The target is a DUF3168 domain-containing protein from Bacillaceae.

Target sequence: MINLKDDILNALESNTDLTSNLDIYKGYPAIFPNKAPANQDFNTYIIYQLINNVDIDYADNEALREYIQFQVSVFTKQGSTTLLGDEINSSMKSLGFFRSYIGEMYESDTGYTHISSRWKTKVRKGEK

Starting nanobody (VHH), numbered sequentially along the chain: QVQLVESGGGLVRPGGSLRLSCAASGSISSFTFMGWYRQAPGKQRELVARITSGGVANYADSVKGRFTISRDNAKNAVYLQMNSLKPEDTAVYYCNALDLERDGKDYWGQGTQVTVSS

Predicted starting complex, target first:
Amino acid sequence: MINLKDDILNALESNTDLTSNLDIYKGYPAIFPNKAPANQDFNTYIIYQLINNVDIDYADNEALREYIQFQVSVFTKQGSTTLLGDEINSSMKSLGFFRSYIGEMYESDTGYTHISSRWKTKVRKGEK
Amino acid sequence: QVQLVESGGGLVRPGGSLRLSCAASGSISSFTFMGWYRQAPGKQRELVARITSGGVANYADSVKGRFTISRDNAKNAVYLQMNSLKPEDTAVYYCNALDLERDGKDYWGQGTQVTVSS
């Protein structure tokens, strides 16, 4: 099973236009797998999550590719949702993902606007 | 429960090299990040290099191209190869293990002194 979590983290962290708009957590841009640390008062942070990873394109009863889907969510109290969405899009496309969903919701009880986007790719099994 | 012990620090001339080692008393494979921080006199502790459980590294701009972080999960060790050392690299270097799954709980070594001086 191919693990793209590290590649996603690296692509997001390498985007200075994105990271300049994020909080810093212990020296890192606030980009977290699965969930953010509790008891943090972030203004803007990002979560990435594996949604789906399935084998596809079988030959001789062996899968040739994997279909992989991730969700990338940004939470912001006052950041530009257009800027943040555009920079996430740029970073994810650089990895060969294409966006299959994007949605935005304001949470009045916490003050966050969160932008959730879903990203899909196919990769060959056994490739580096 | 994880104890981290740094070694390999010392005195070196500008342009020299050192290799720092961080030995862990328990498994390091479950930590989100392993990393090296440094603190020079009168300065705040700063991140130098970080490596994920899968081996993806990131570096502070001031050390890119000169320092290399690596890990050996079988030996429960993390390394920092420091080349082309400058006087500005003089600091106490600390190994850190970070577990984002446990609310950002981290563990620190006691530090090893690196001094770059003629």

All structures and binding outcomes described here were computed, and none was measured.

## Design 1: I28V, F33H, N58Y

Together, I28V, F33H and N58Y gave a large predicted loss against the starting nanobody. In the binder's CDR1, Ile28 had made no steady contact, while Phe33 had rested against target Leu9 and Tyr28. Asn58 in CDR2 had hydrogen-bonded to target Glu13. The variant could not be placed reliably, and no single change could be blamed.

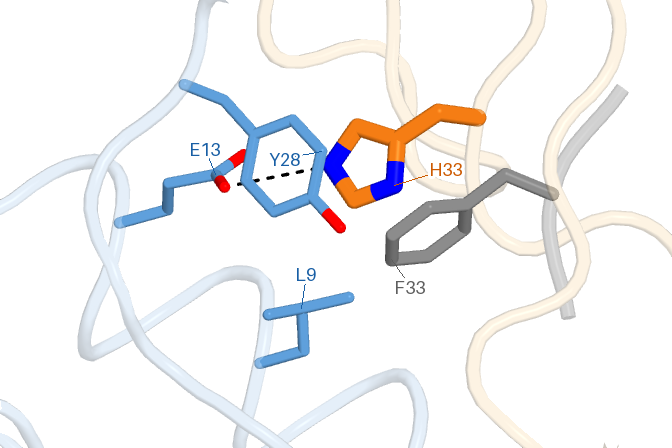
F33H near target Leu9, Glu13 and Tyr28, with the old side chain gray, the new one orange and target residues blue. Each close-up shows one of several predicted models, with close polar atoms joined by dashes; the discussion ignores those that don't recur across predictions.

## Design 2: L100D

L100D, in CDR3, left predicted binding about level and was not kept. The leucine had lain against target Tyr25, Phe32 and Pro33. In a shifted pose, aspartate still touched Pro33 and hydrogen-bonded to target Asn34, while binder Thr32 and Phe33 also settled against Pro33. These additions may have offset the lost packing and the lost hydrogen bonds to target Tyr28 and Glu13.

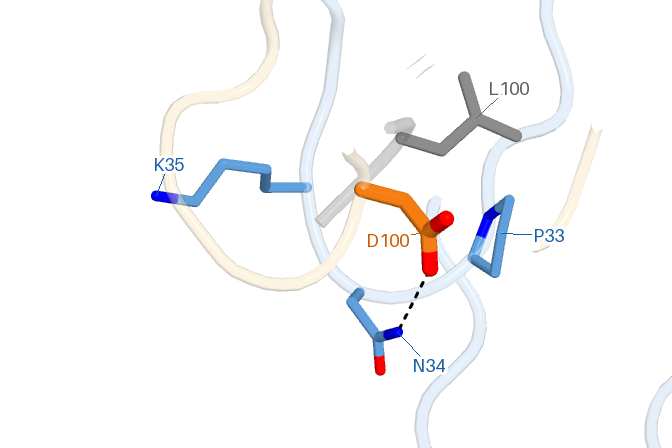
L100D near target Pro33, Asn34 and Lys35, with the old binder laid onto the new pose.

## Design 3: L98F

The L98F design underperformed the start by a wide margin in silico. Leu98 in CDR3 had fitted against target Lys26 and Tyr28. Phenylalanine is also hydrophobic, but its rigid ring may have been too bulky there; no dependable pose emerged to confirm this.

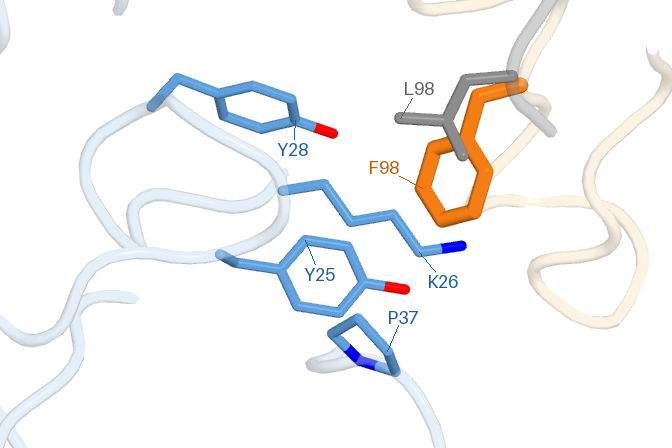
L98F among target Tyr25, Lys26, Tyr28 and Pro37.

## Design 4: F33L

F33L brought a large predicted loss. Leucine replaced the flat ring that had met target Leu9 and Tyr28, and the binder's placement became uncertain. Hydrophobicity alone appeared insufficient at this position.

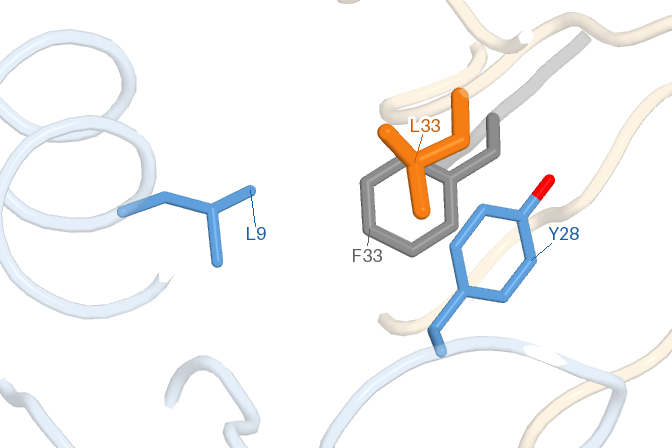
F33L beside target Leu9 and Tyr28.

## Design 5: F33H, A57T, D103G

Combining F33H, A57T and D103G produced a large predicted loss. Binder Ala57 had lacked a steady partner, whereas Asp103 had touched target Ala38 and hydrogen-bonded to its backbone. Glycine removed that side chain and may have loosened CDR3, but its effect could not be separated from the other changes. No reliable complex was modelled.

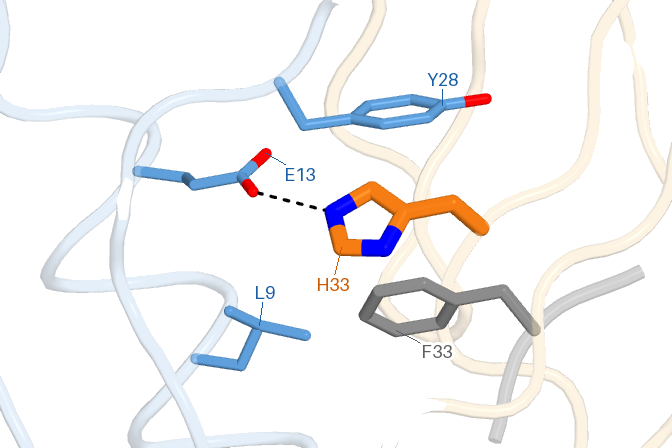
F33H with target Leu9, Glu13 and Tyr28.

## Design 6: F33H

On its own, F33H underperformed the start in silico. Histidine retains an aromatic ring but is smaller and more polar than phenylalanine, which probably suited target Leu9 and Tyr28 less well. The pose was too uncertain to assign new contacts.

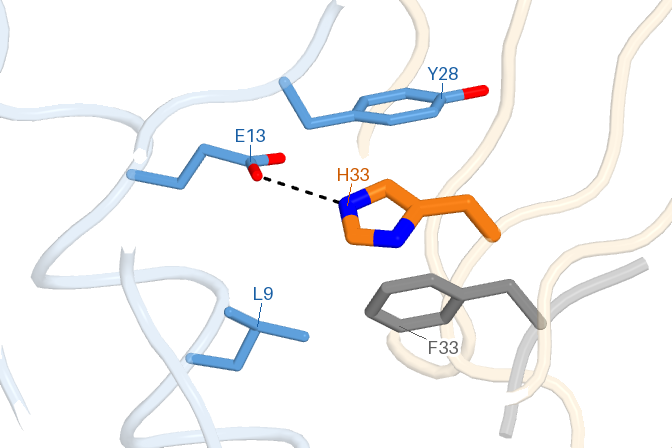
F33H next to target Leu9, Glu13 and Tyr28.

## Design 7: V56P

V56P, in CDR2, led to a large predicted loss. Valine had sat against Asp6 and Asn10 on a target helix. Proline restricts the backbone and lacks an amide hydrogen, so it may have distorted the binder's loop, though there was no trustworthy pose to inspect.

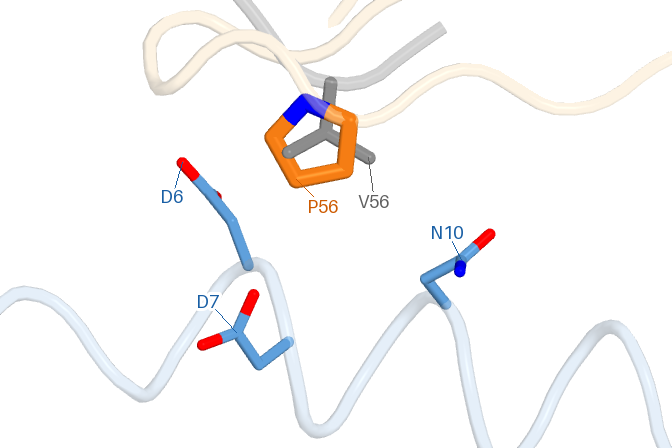
V56P beside target Asp6, Asp7 and Asn10.

## Design 8: R50W, L98F, D103W

With R50W, L98F and D103W, the binder underperformed badly in silico. Arg50 in CDR2 had formed a salt bridge with target Glu13 and leaned on target Tyr28. Neutral tryptophan could not supply that charge, and the variant had no convincing placement. However, L98F alone had already been very costly, so the effect of either tryptophan remained unknown.

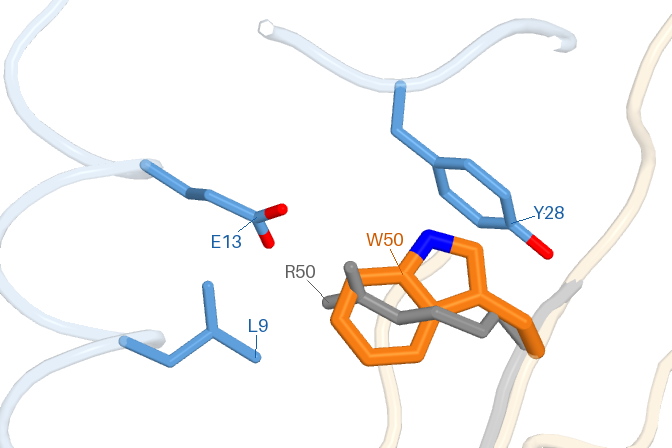
R50W near target Leu9, Glu13 and Tyr28, with the variant laid onto the earlier pose.

## Design 9: T32N, V56L, E101D

T32N, V56L and E101D together gave a large predicted gain, making this the best design so far. Binder Asn32 packed against target Pro33, which threonine had only grazed. Binder Leu56 kept valine's contacts with target Asp6 and Asn10 and also reached Leu9. The shorter Asp101 in CDR3 gave up a hydrogen bond to target Asn34 and merely brushed Lys35.

Elsewhere, binder Leu98 and Leu100 gained contacts with target Tyr25 and Pro37, respectively, while hydrogen bonds from binder Tyr37, Asn58 and Gly104 disappeared. Better packing plausibly outweighed these losses, although no change was tested alone. All three were carried forward.

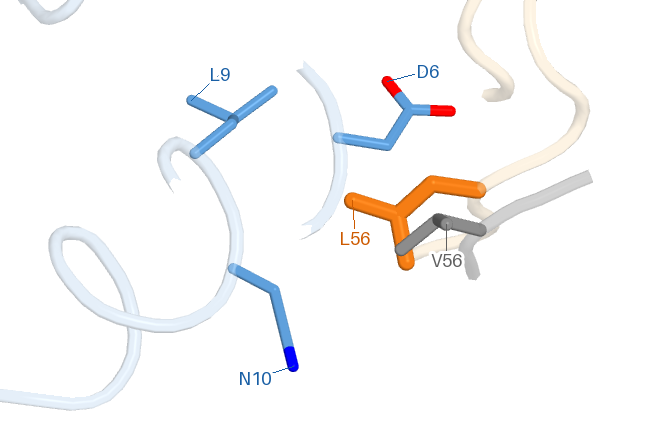
V56L with target Asp6, Leu9 and Asn10.

## Design 10: F33I, D103I, D106E

Against design 9, the combination of F33I, D103I and D106E showed a large predicted loss. It removed the binder's Phe33 ring, put a branched hydrophobic residue beside target Ala38, and lengthened the acid that had paired with target Lys26. Without a credible pose, the contacts could not say which mattered most.

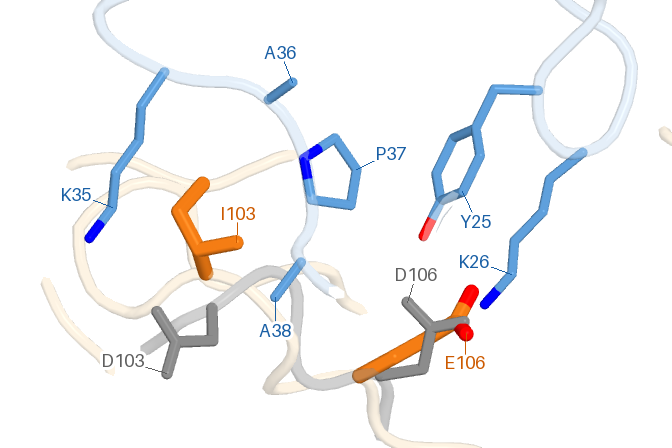
D103I and D106E near target Tyr25, Lys26, Pro37 and Ala38, with the variant laid onto the earlier pose.

## Design 11: L98P, G104F, D106W

The design carrying L98P, G104F and D106W heavily underperformed design 9 in silico. Binder Leu98 had contacted target Tyr25, Gly104 had skimmed target Tyr25 and Pro37, and Asp106 had formed a salt bridge with target Lys26. A proline and two bulky rings may have reshaped CDR3, but the binding arrangement was unresolved.

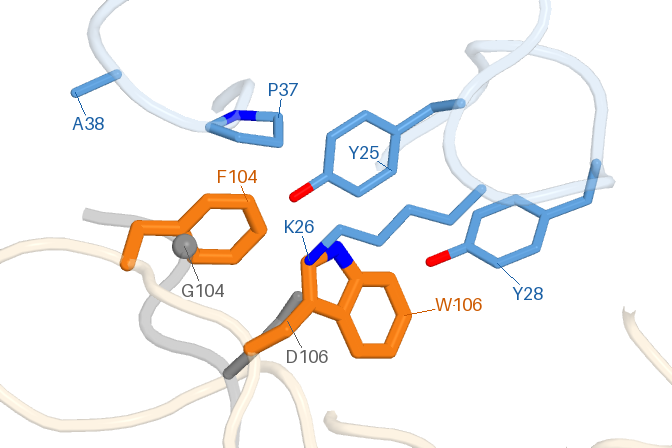
G104F and D106W near target Tyr25, Lys26, Pro37 and Ala38, with the variant laid onto the earlier pose.

## Design 12: D106L

D106L alone caused a large predicted loss relative to design 9. Leucine branches much as aspartate does but cannot form a salt bridge with target Lys26 or side-chain hydrogen bonds. That missing polarity was a likely cause, although the variant could not be positioned with confidence.

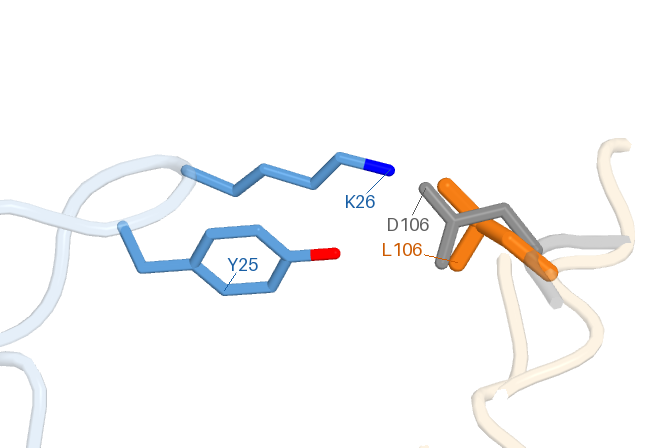
D106L near target Tyr25 and Lys26, with the variant laid onto the earlier pose.

## Design 13: F33H

Introduced into design 9, F33H underperformed in silico. Histidine stayed against target Tyr28 and hydrogen-bonded to Glu13, but no longer touched Leu9. The pose shifted, with binder Thr52 leaving target Asp6 for Leu9 and Asn10. The new hydrogen bonds apparently did not repay the disruption.

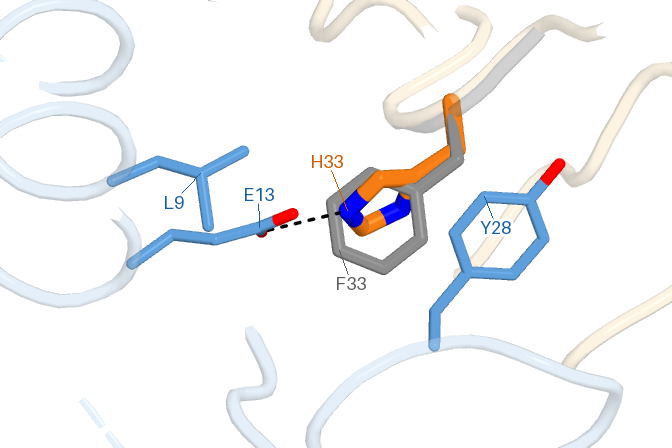
F33H near target Leu9, Glu13 and Tyr28, with the old binder laid onto the new pose.

## Design 14: N58R

With N58R, the binder outperformed design 9 in silico and became the best design so far. Asparagine had scarcely reached target Glu13, whereas the longer, positively charged arginine formed a salt bridge with it and lay against target Pro29. Reach and complementary charge probably explained the gain.

Binder Phe33 also gained contact with target Pro33, and binder Asp106 hydrogen-bonded to target Tyr25. The backbone hydrogen bond with target Ala38 passed from binder Asp103 to Gly104. N58R was carried forward.

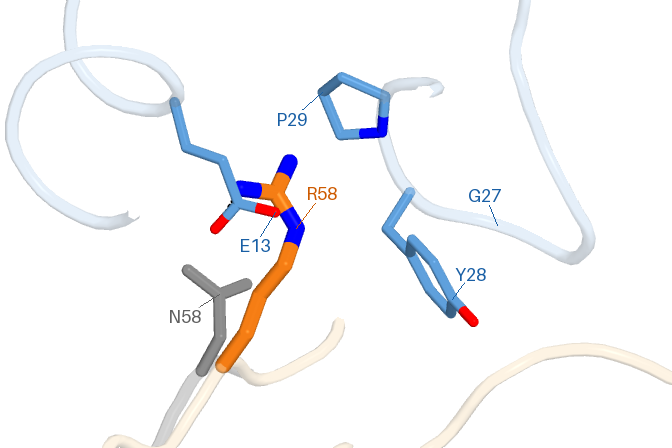
N58R among target Glu13, Gly27, Tyr28 and Pro29.

## Design 15: F33H

In design 14, F33H resulted in a large predicted loss. Binder Phe33 had by now contacted target Leu9, Tyr28, Phe32 and Pro33; histidine kept only Tyr28, and the pose moved. The more extensively packed phenylalanine may have been costlier to replace.

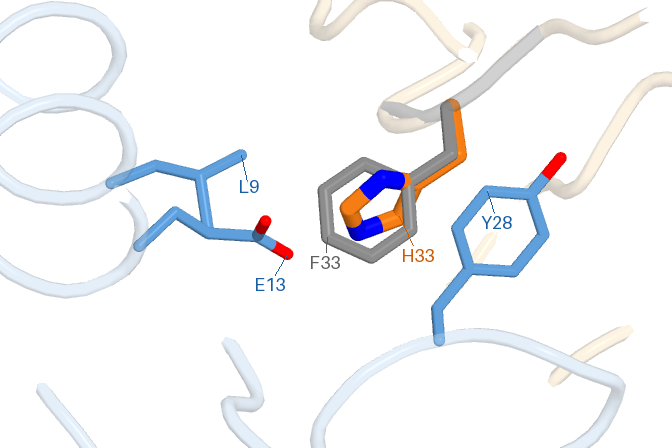
F33H beside target Leu9, Glu13 and Tyr28, with the old binder laid onto the new pose.

## Design 16: L98P

L98P greatly underperformed design 14 in silico. Leucine had packed against target Tyr25, while proline made only glancing contact with Tyr25 and Tyr28. Binder Asp106 also lost its packing against that same Tyr25. Taken with L98F, this suggested that the position needed leucine's particular size and shape.

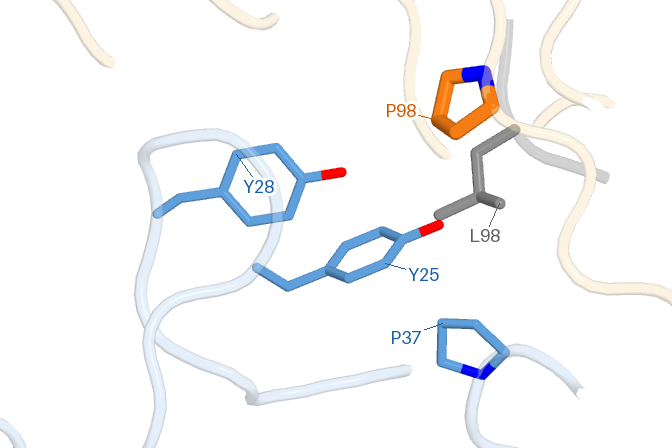
L98P near target Tyr25, Tyr28 and Pro37.

## Design 17: D106Q

For D106Q, the outcome was a predicted loss against design 14. Glutamine preserved the hydrogen bond to target Tyr25 but not the packing against Tyr25 and Lys26, and binder Gly104 lost its backbone bond to target Ala38. As with D106L, a short acid seemed better suited beside the target's lysine.

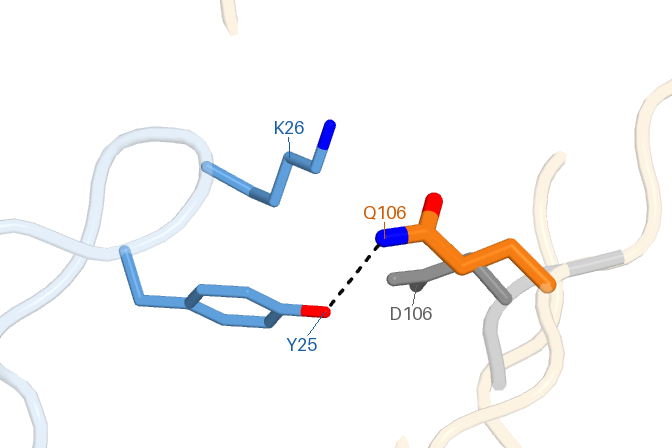
D106Q beside target Tyr25 and Lys26.

## Design 18: N32Q

N32Q roughly matched design 14 in silico and was not adopted. Both amide side chains rested against target Pro33, so the extra length appeared to be tolerated. Binder Arg58 traded target Pro29 for Tyr28, and binder Leu100 gained contact with target Lys35, without a clear net benefit.

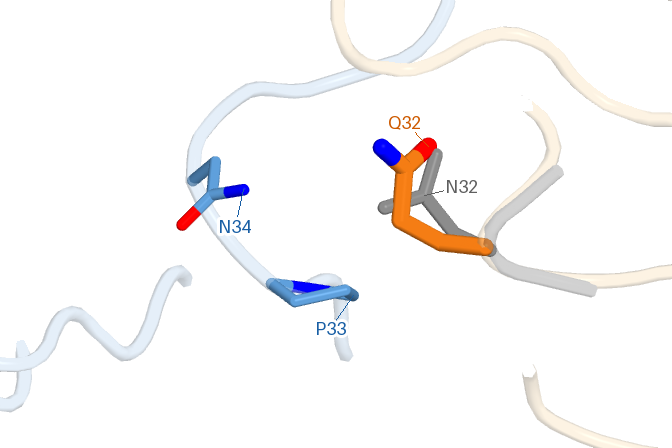
N32Q beside target Pro33 and Asn34.

## What the predictions favor

The best design overall was design 14, carrying T32N, V56L, N58R and E101D. It showed a large predicted gain over the start and a confidently modelled interface.

Final sequence: QVQLVESGGGLVRPGGSLRLSCAASGSISSFNFMGWYRQAPGKQRELVARITSGGLARYADSVKGRFTISRDNAKNAVYLQMNSLKPEDTAVYYCNALDLDRDGKDYWGQGTQVTVSS

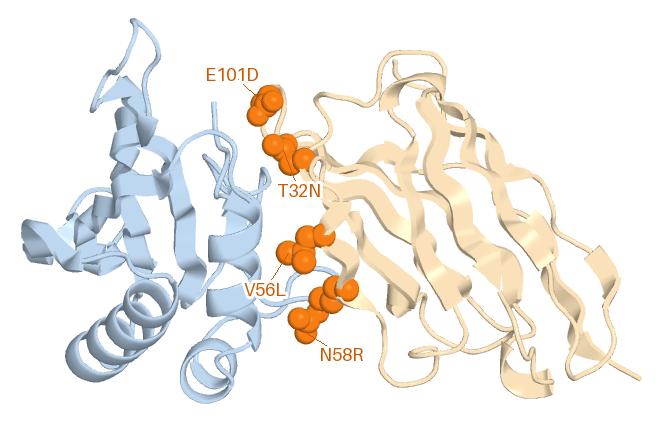
The final complex, with the target pale blue, the binder pale orange and side chains that differ from the start as orange spheres.

The predictions favor a hydrophobic centre flanked by complementary charges. At the centre, binder Phe33 meets target Leu9, Tyr28, Phe32 and Pro33, and binder Leu98 meets target Tyr25. Around them, long positive side chains at binder positions 50 and 58 pair with target Glu13, while a short acid at 106 suits target Tyr25 and Lys26.

Binder Leu56 against the target helix and an amide at binder position 32 also fit, though Leu56, Asn32 and Asp101 earned their predicted gain only as a group. Binder Tyr37, Leu47, Thr52 and the Gly104 backbone add contacts never tested individually, and position 100 tolerated aspartate in the starting design.

On the binder, the predictions argue against histidine or leucine at 33, phenylalanine or proline at 98, proline at 56, and neutral leucine or glutamine at 106.